Side-chain preferences of a nanobody against a glutaredoxin domain-containing protein

The site on this glutaredoxin domain-containing protein from Candidatus Nanogingivalaceae bacterium posed a mixed chemical problem. Aliphatic and aromatic side chains lay among carboxylates and exposed backbone, so a binder had to cover nonpolar surface without stranding the polar groups beside it. All structures and binding effects described here were inferred by computation, and none was observed experimentally.

Target sequence: MAKVVYVYTKPNCVQCRMVKRYLDNKKIPFIEINIENDEDVINFLKGQGISSAPAIFYGETDKNNGLLLENATNFTGNNQNELKKLVEFFE

Starting nanobody sequence: EVQLVESGGGLVQPGGSLRLSCTASGMTSSLLLMGWYRQAPGNQRELAATISNKTTPKYADSVKGRFTISRDKNTVYLQMNSLKPEDTAVYYCHLLTFKGRRYLKFYWGQGTQVTVSS

A model of the two together, with the target as the first chain:
């Protein structure tokens, strides 16, 4: 089981770059998922009620290296309070 | 079910080259990311290189300029040039895809040994 961060991004997104920079500075590994024209990604985010980028999901994988994203902690935008909680999860 | 078939590892002298390949099959959704992690004895598994569906490739600093990742559909390649003893590790092919609508999963290959020794 491992701790993971997924960052959903779109092109030309200032807040996306700010979040990625913040995580890099904290030395937290993350996986960037580009939303642009990916129907599976778009349909997932719509199903979660998410309409803006960046969208951040984090949690711990199960024994099969998977994460059910409804059970992950998530937030959108360059939200400093939520980013601090994310960093504390990795401590 | 998702399957990963790796090849291309082996023994090579310092300064040599190897080309790894990995073919993925059985996905029900688009591949969001493919790549290679490596694990030397006594260490944690670490990123070597990744290539996503829409972004430029990402490399570990230790391999940048020497390794090149590329992708052709469901096959990912790692061209490893100017190999050093420090590159000795088991190299794992890896991918990220949805399994169903809401389950995001990493898959790992069996690993292929790369040994750089004189």
């Amino acid at each position: 089981m491992a701790k993971v961060v997924y960052v959903y991004t779109k092109p030309n997104c200032v807040q996306c770059r700010m979040v990625k920079r913040y995580l890099d500075n904290k030395k937290i590994p993350f996986i960037e998922i580009n939303i642009e024209n990916d129907e599976d990604v778009i349909n997932f985010l719509k199903g979660q009620g998410i309409s803006s980028a960046p969208a951040i999901f984090y949690g711990e994988t199960d024994k099969n290296n998977g994460l059910l994203l409804e059970n992950a902690t998530n937030f959108t935008g360059n939200n400093q309070n939520e980013l601090k909680k994310l960093v504390e999860f990795f401590e | 079910e998702v399957q990963l078939v790796e090849s291309g590892g082996g023994l090579v002298q310092p300064g040599g080259s190897l080309r790894l390949s990995c073919t993925a099959s059985g996905m029900t959704s688009s591949l969001l990311l493919m790549g290679w992690y490596r694990q030397a004895p006594g260490n944690q598994r670490e990123l070597a290189a990744t290539i996503s569906n829409k972004t430029t490739p990402k490399y570990a600093d230790s391999v940048k300029g020497r390794f090149t990742i590329s992708r052709d559909k469901n096959t990912v390649y790692l061209q490893m040039n100017s190999l050093k003893p420090e590159d000795t590790a088991v190299y794992y092919c890896h991918l990220l895809t949805f399994k169903g609508r809401r389950y995001l999963k990493f898959y790992w290959g069996q690993g292929t040994q790369v040994t750089v020794s004189s």

Numbering is sequential along each chain and follows no antibody scheme. In the starting model, the binder's CDR3 formed backbone hydrogen bonds from Arg102, Leu104 and Phe106 to target Leu69, Leu67 and Asn65, respectively, much as neighboring strands do. CDR1 and CDR2 reached target Asp38 and Asp40. Each mutant was made from, and compared with, the best design so far, called the template.

The CDR3 edit Y103N decreased predicted affinity. Binder Tyr103 had hydrogen-bonded to target Asp62 and packed against Asp62, Gly66, Leu67 and Leu68. Asparagine can also donate a hydrogen bond, but probably lacked the reach and broad face to serve both roles. The mutant could not be placed reliably, leaving its contacts unknown.

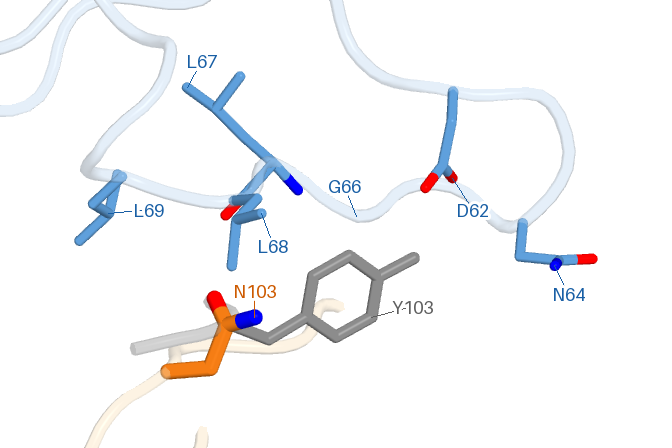
Y103N laid onto the template's pose near target Asp62 and Gly66 to Leu69, with the old side chain gray, the new one orange and target residues blue. Only one of the repeated predictions is pictured each time, with dashes for its possible hydrogen bonds; some don't hold up in repeat predictions, and the text doesn't count them.

Y103T/L104V caused a large decrease in predicted affinity, and no dependable pose emerged. Besides removing the tyrosine, it shortened binder Leu104, which had packed on target Tyr6 and Leu69. Both replacements were smaller and branched next to the backbone and may have covered the surface poorly, but their effects could not be separated.

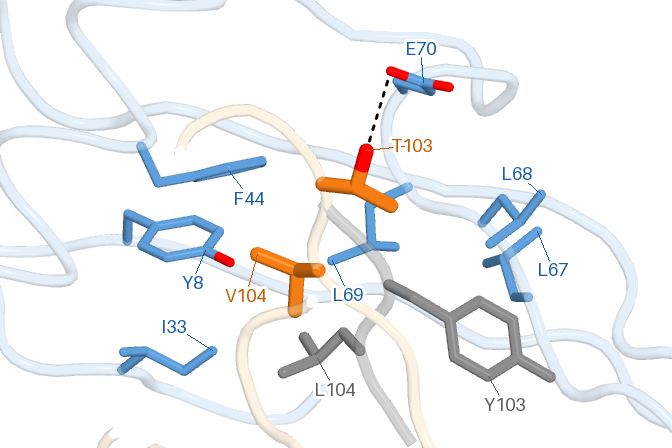
Y103T/L104V with target Tyr8, Phe44 and Leu67 to Glu70.

With L96D/F106Y, predicted affinity decreased, and the binding geometry was again uncertain. In the template's CDR3, Leu96 had rested on target Tyr6 and Phe106 on target Ile31. The pair introduced a charge at one nonpolar contact and a hydroxyl at the other, and this mutant alone could not distinguish their effects.

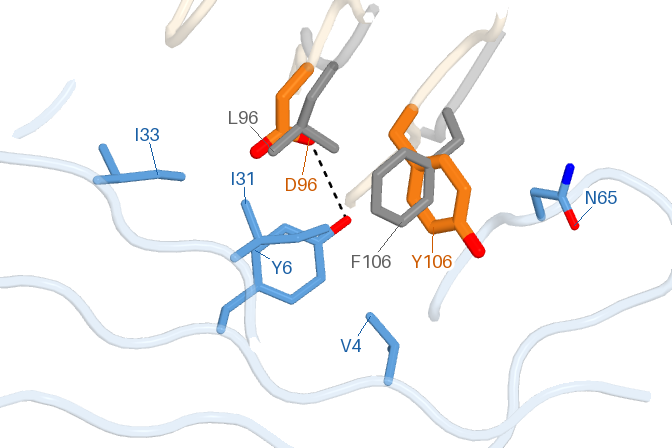
L96D/F106Y with target Val4, Tyr6, Ile31 and Asn65.

F106Y by itself increased predicted affinity substantially, and the mutant became the template. Tyr106 kept the contact with target Ile31 and the backbone bond to Asn65, while adding packing on Val4 and Asn65. Its hydroxyl had no identified hydrogen-bond partner, so the gain may have come from a fuller fit and an accompanying shift in pose. Binder Leu33 replaced Leu32 against target Ile33, Tyr37 bonded to the backbone of target Glu32, and Lys58 reached target Asn34. Binder Ser30 lost its backbone bond to target Asp40, and Phe98 left target Val41. The result implicated L96D in the preceding loss, plausibly through the cost of burying a carboxylate.

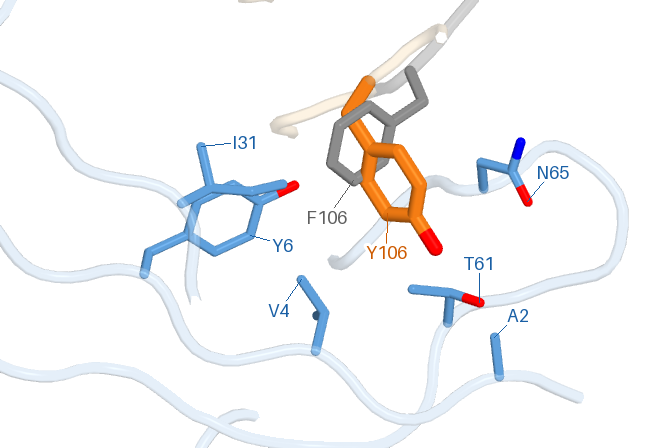
F106Y with target Val4, Tyr6, Ile31, Thr61 and Asn65.

Predicted affinity decreased sharply with R101P in CDR3. Binder Arg101 had only grazed target Asn43 and Phe44, and proline still grazed Phe44. Binder Arg102 gained packing on Phe44, but the distant Tyr37 and Lys58 contacts disappeared. Proline restricts the backbone and lacks an amide hydrogen, so it may have altered the loop and the seating of the whole nanobody.

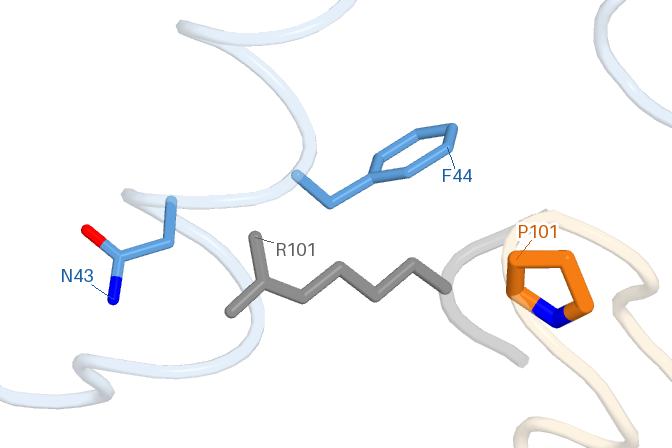
R101P beside target Asn43 and Phe44.

The adjacent edit G100S also produced a large predicted decrease. Neither glycine nor serine touched the target consistently, so contacts did not explain the result. The CDR3 turn may have needed a backbone conformation that glycine adopts more easily.

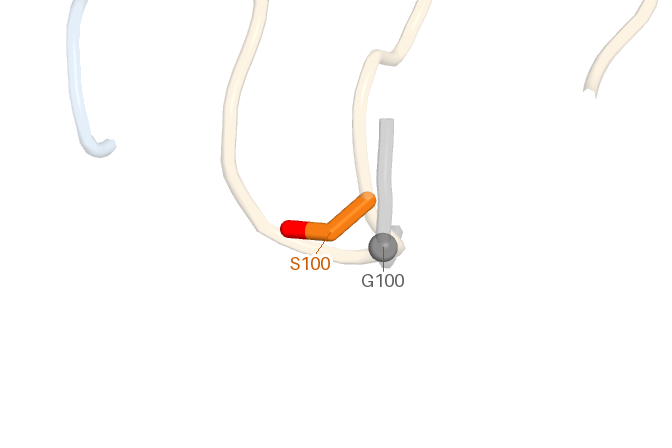
G100S, with no target residue close enough to be drawn.

R102L decreased predicted affinity. Leucine preserved the backbone bond to target Leu69 and packed on Phe44 and Glu70, but could not form the arginine's salt bridge with Glu70. On this template, the added packing apparently did not make up for the lost charge pair.

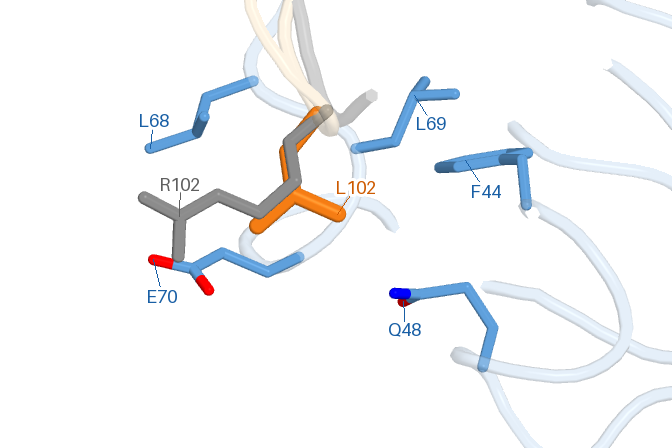
R102L with target Phe44, Leu68, Leu69 and Glu70.

A large decrease in predicted affinity followed the CDR2 edit K54G. Binder Lys54 had lightly touched target Asn37, Asp38 and Asp40, whereas glycine only brushed Asn34. The pose shifted. Binder Ser30 bonded to target Asp40 and Phe98 returned to target Val41, but the Leu33, Tyr37 and Lys58 contacts gained with F106Y were lost. A positive charge near the aspartates, or a less flexible loop, may have helped hold the template's orientation.

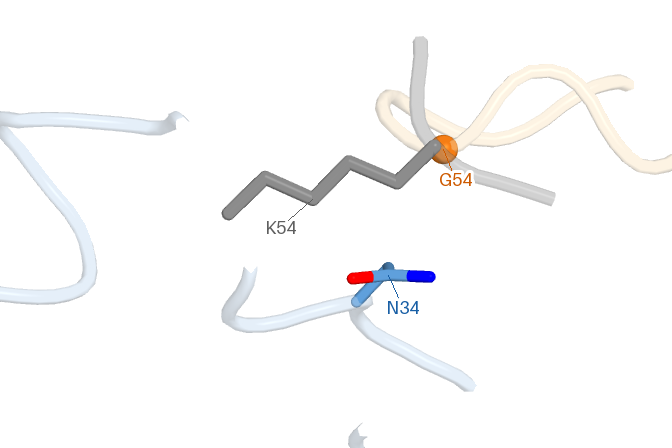
K54G near target Asn34, with the old binder laid onto the new pose.

For F98L/K105I, both in CDR3, the prediction was a decrease in affinity. Position 98 exchanged a marginal contact with target Asp40 for one with Phe44. Binder Lys105 had packed on target Asn64 and Gly66, and isoleucine retained only Gly66. A short nonpolar side chain may have suited this polar spot poorly, although neither edit was tested alone.

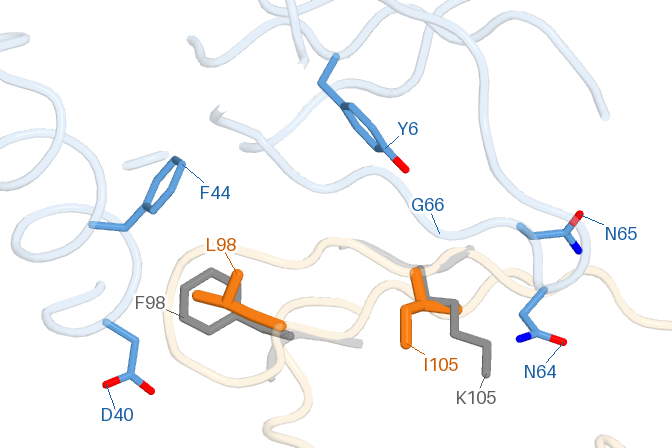
F98L/K105I with target Asp40, Phe44 and Asn64 to Gly66.

Y103H/L104I markedly decreased predicted affinity and yielded no trustworthy pose. Histidine offered a smaller ring with less reach toward target Asp62, while isoleucine moved the branch point of the side chain that had lain against Tyr6 and Leu69. Either edit could have spoiled the fit despite the chemical resemblance.

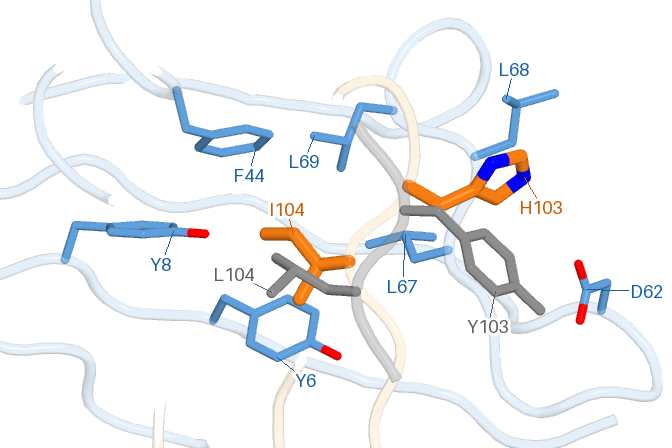
Y103H/L104I with target Tyr6, Asp62 and Leu67 to Leu69.

F98P/R102D likewise gave a large decrease in predicted affinity. Pro98 packed on target Phe44 and Asp102 kept the backbone bond to Leu69, but the Glu70 salt bridge was lost, as were the contacts of binder Tyr37 and Lys58. Repulsion between Asp102 and target Glu70 and distortion of the loop by proline were both plausible causes.

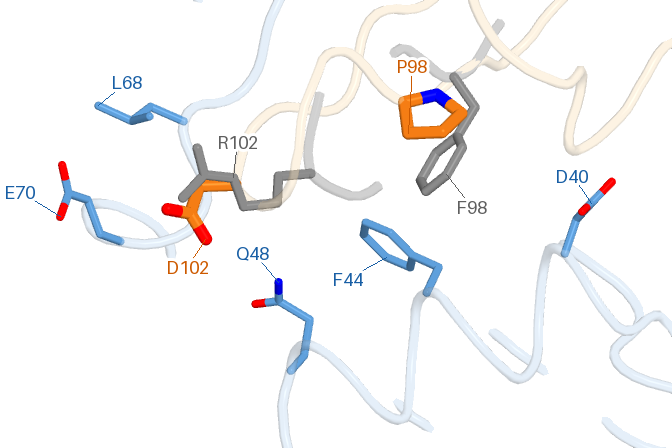
F98P/R102D with target Asp40, Phe44 and Glu70.

Under Y106L, predicted affinity decreased steeply. Leucine kept the Ile31 contact and the backbone bond to target Asn65 but lost the packing on Val4 and Asn65, and binder Lys58 parted from target Asn34. Hydrophobicity alone therefore seemed insufficient here. Like phenylalanine, leucine covered less of the site than tyrosine did.

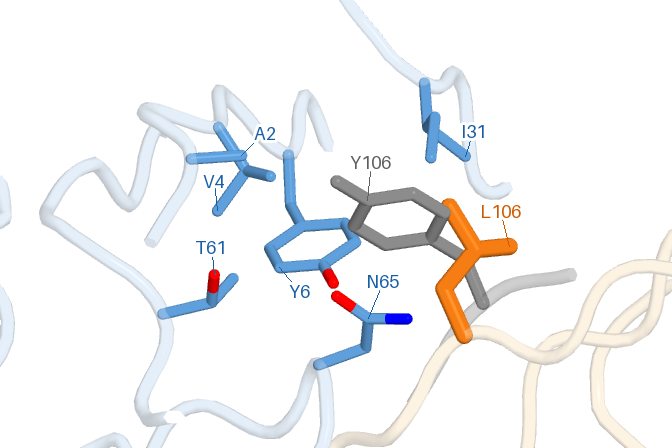
Y106L with target Val4, Ile31, Thr61 and Asn65.

S52K/L104E led to a large predicted decrease, with no reliable placement of the binder. Ser52 in CDR2 had made only slight contact with target Asp38, and lysine added bulk and charge there. Glutamate put a carboxylate where leucine had met target Tyr6 and Leu69. Stripping water from that charge would be costly, but a contribution from S52K could not be excluded.

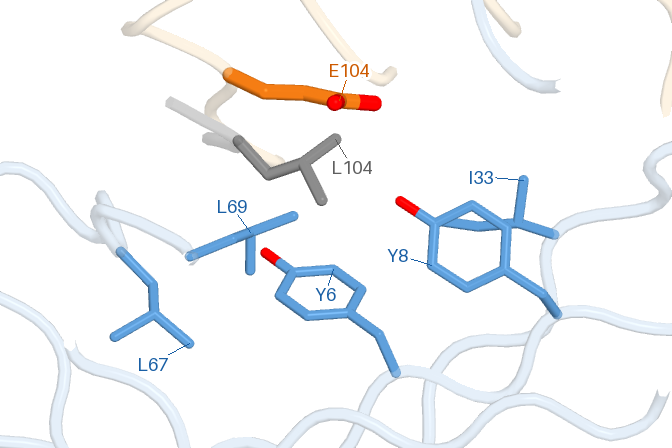
L104E laid onto the template's pose near target Tyr6, Leu67 and Leu69.

The single edit L104S decreased predicted affinity. Serine retained the backbone bond to target Leu67, still touched Tyr6 and Leu69, and added a hydrogen bond to Tyr6. Binder Phe98 also gained packing on Leu69. The extra contacts apparently did not replace the nonpolar volume of leucine.

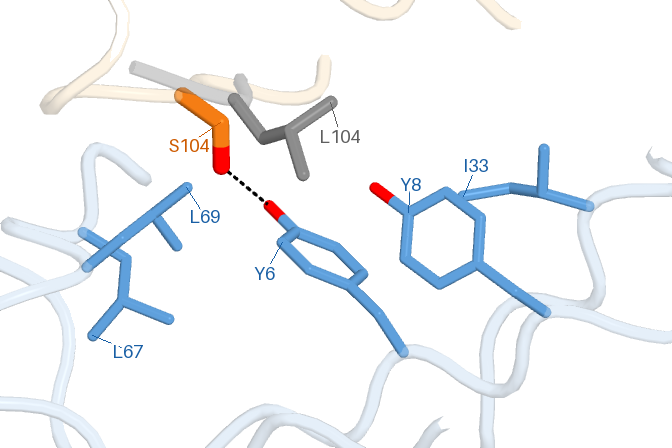
L104S with target Tyr6, Tyr8, Ile33, Leu67 and Leu69.

K58N/K105Q increased predicted affinity greatly, and this mutant became the template. In CDR2, Asn58 packed on target Asn34 as lysine had. Gln105 kept the packing on target Asn64 and Gly66 and hydrogen-bonded to the Asn64 backbone, an interaction that Lys105 had made in the starting design but had since lost. A neutral amide can satisfy backbone groups with a smaller desolvation cost than lysine, which may have helped, but neither edit could be credited individually.

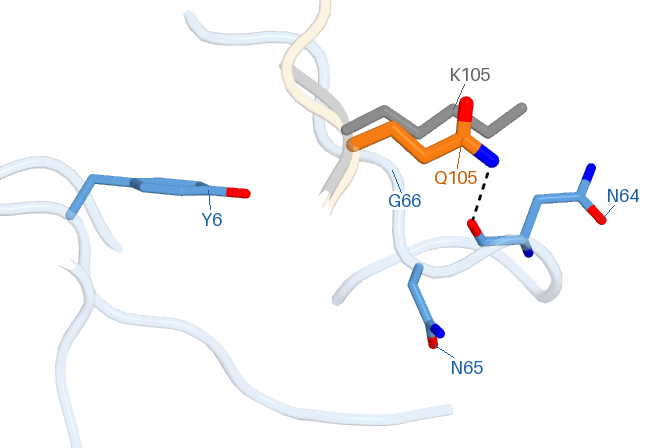
K105Q with target Tyr6, Asn64, Asn65 and Gly66.

R102L, repeated on this template, left predicted affinity essentially unchanged and was not carried forward. Leucine again kept the backbone bond to target Leu69 and packed on Phe44, while the salt bridge and packing with Glu70 were lost. The contacts did not show why this exchange was now tolerated. The value of the salt bridge appeared to depend on the rest of the interface.

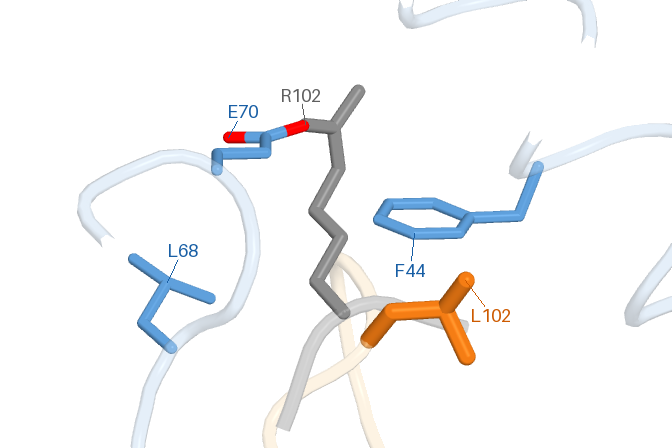
R102L with target Phe44, Leu68 and Glu70.

R102K/Y106E resulted in a large decrease in predicted affinity. Lys102 kept the backbone bond to target Leu69 and packed on Leu68, but did not engage Glu70 despite its charge. Glu106 hydrogen-bonded to target Tyr6 and packed on Tyr6 and Ile31, yet lost the tyrosine's contacts with Val4, Thr61 and Asn65, including the backbone bond. Binder Gln105 also lost its packing on target Asn64, while Phe98 gained Phe44. The loss of the ring was a likely contributor, given Y106L, though the edits were not separated.

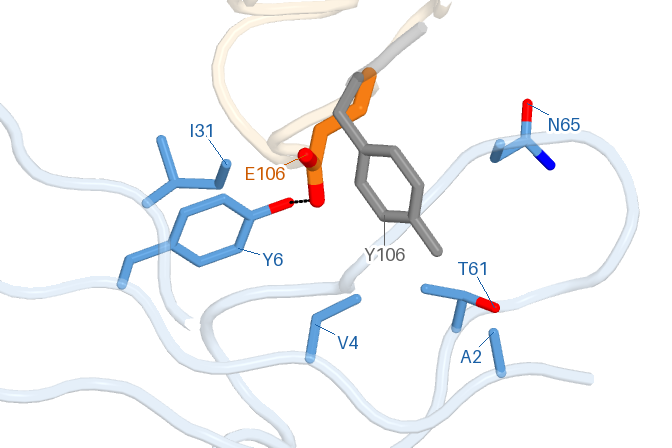
Y106E with target Val4, Tyr6, Ile31, Thr61 and Asn65.

The best design overall carried K58N/K105Q/F106Y. Its predicted affinity was far higher than that of the starting nanobody, and its interface was modelled with confidence.

Final nanobody sequence: EVQLVESGGGLVQPGGSLRLSCTASGMTSSLLLMGWYRQAPGNQRELAATISNKTTPNYADSVKGRFTISRDKNTVYLQMNSLKPEDTAVYYCHLLTFKGRRYLQYYWGQGTQVTVSS

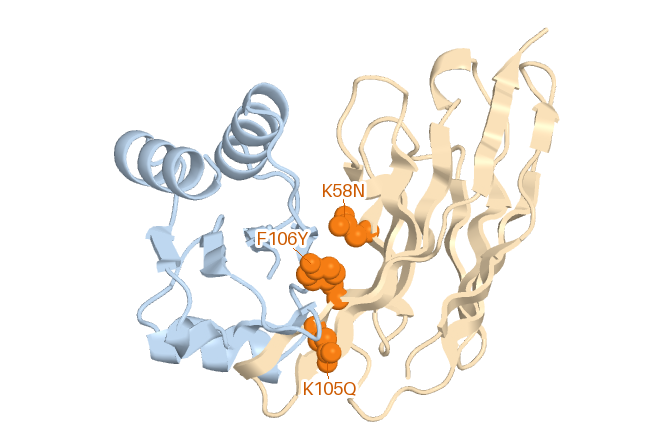
The final complex, with the target pale blue, the binder pale orange and the side chains that differ from the start as orange spheres.

Overall, the predictions favored a CDR3 whose backbone paired with target Asn65, Leu67 and Leu69. Along it, they favored Tyr103 spanning target Asp62 and Leu68, Leu104 against Tyr6 and Leu69, and Tyr106 covering Val4, Ile31, Thr61 and Asn65. Nonpolar Leu96 suited target Tyr6 and Ile33. The amides Gln105, at the target's Asn64 backbone, and Asn58, at Asn34, were favored as a pair. Arg102 complemented target Glu70, although leucine was tolerated in the final background. In the final model, binder Arg101 also formed a salt bridge with target Asp40, and framework residues Tyr37, Gln44, Leu47 and Trp108 extended the interface over target Asp24, Lys27, Ile28, Ile31 and Glu32, though these framework positions were never varied.

The predictions disfavored smaller side chains at binder positions 103, 104 and 106, even when the replacement added a hydrogen bond. Mutants with carboxylates at 96, 102, 104 or 106 all fared poorly, although each carried a second edit. The predictions also favored keeping Gly100 and Lys54 and avoiding proline at 101, positions that made little or no direct contact when edited but may have set the loop shape or the binding pose.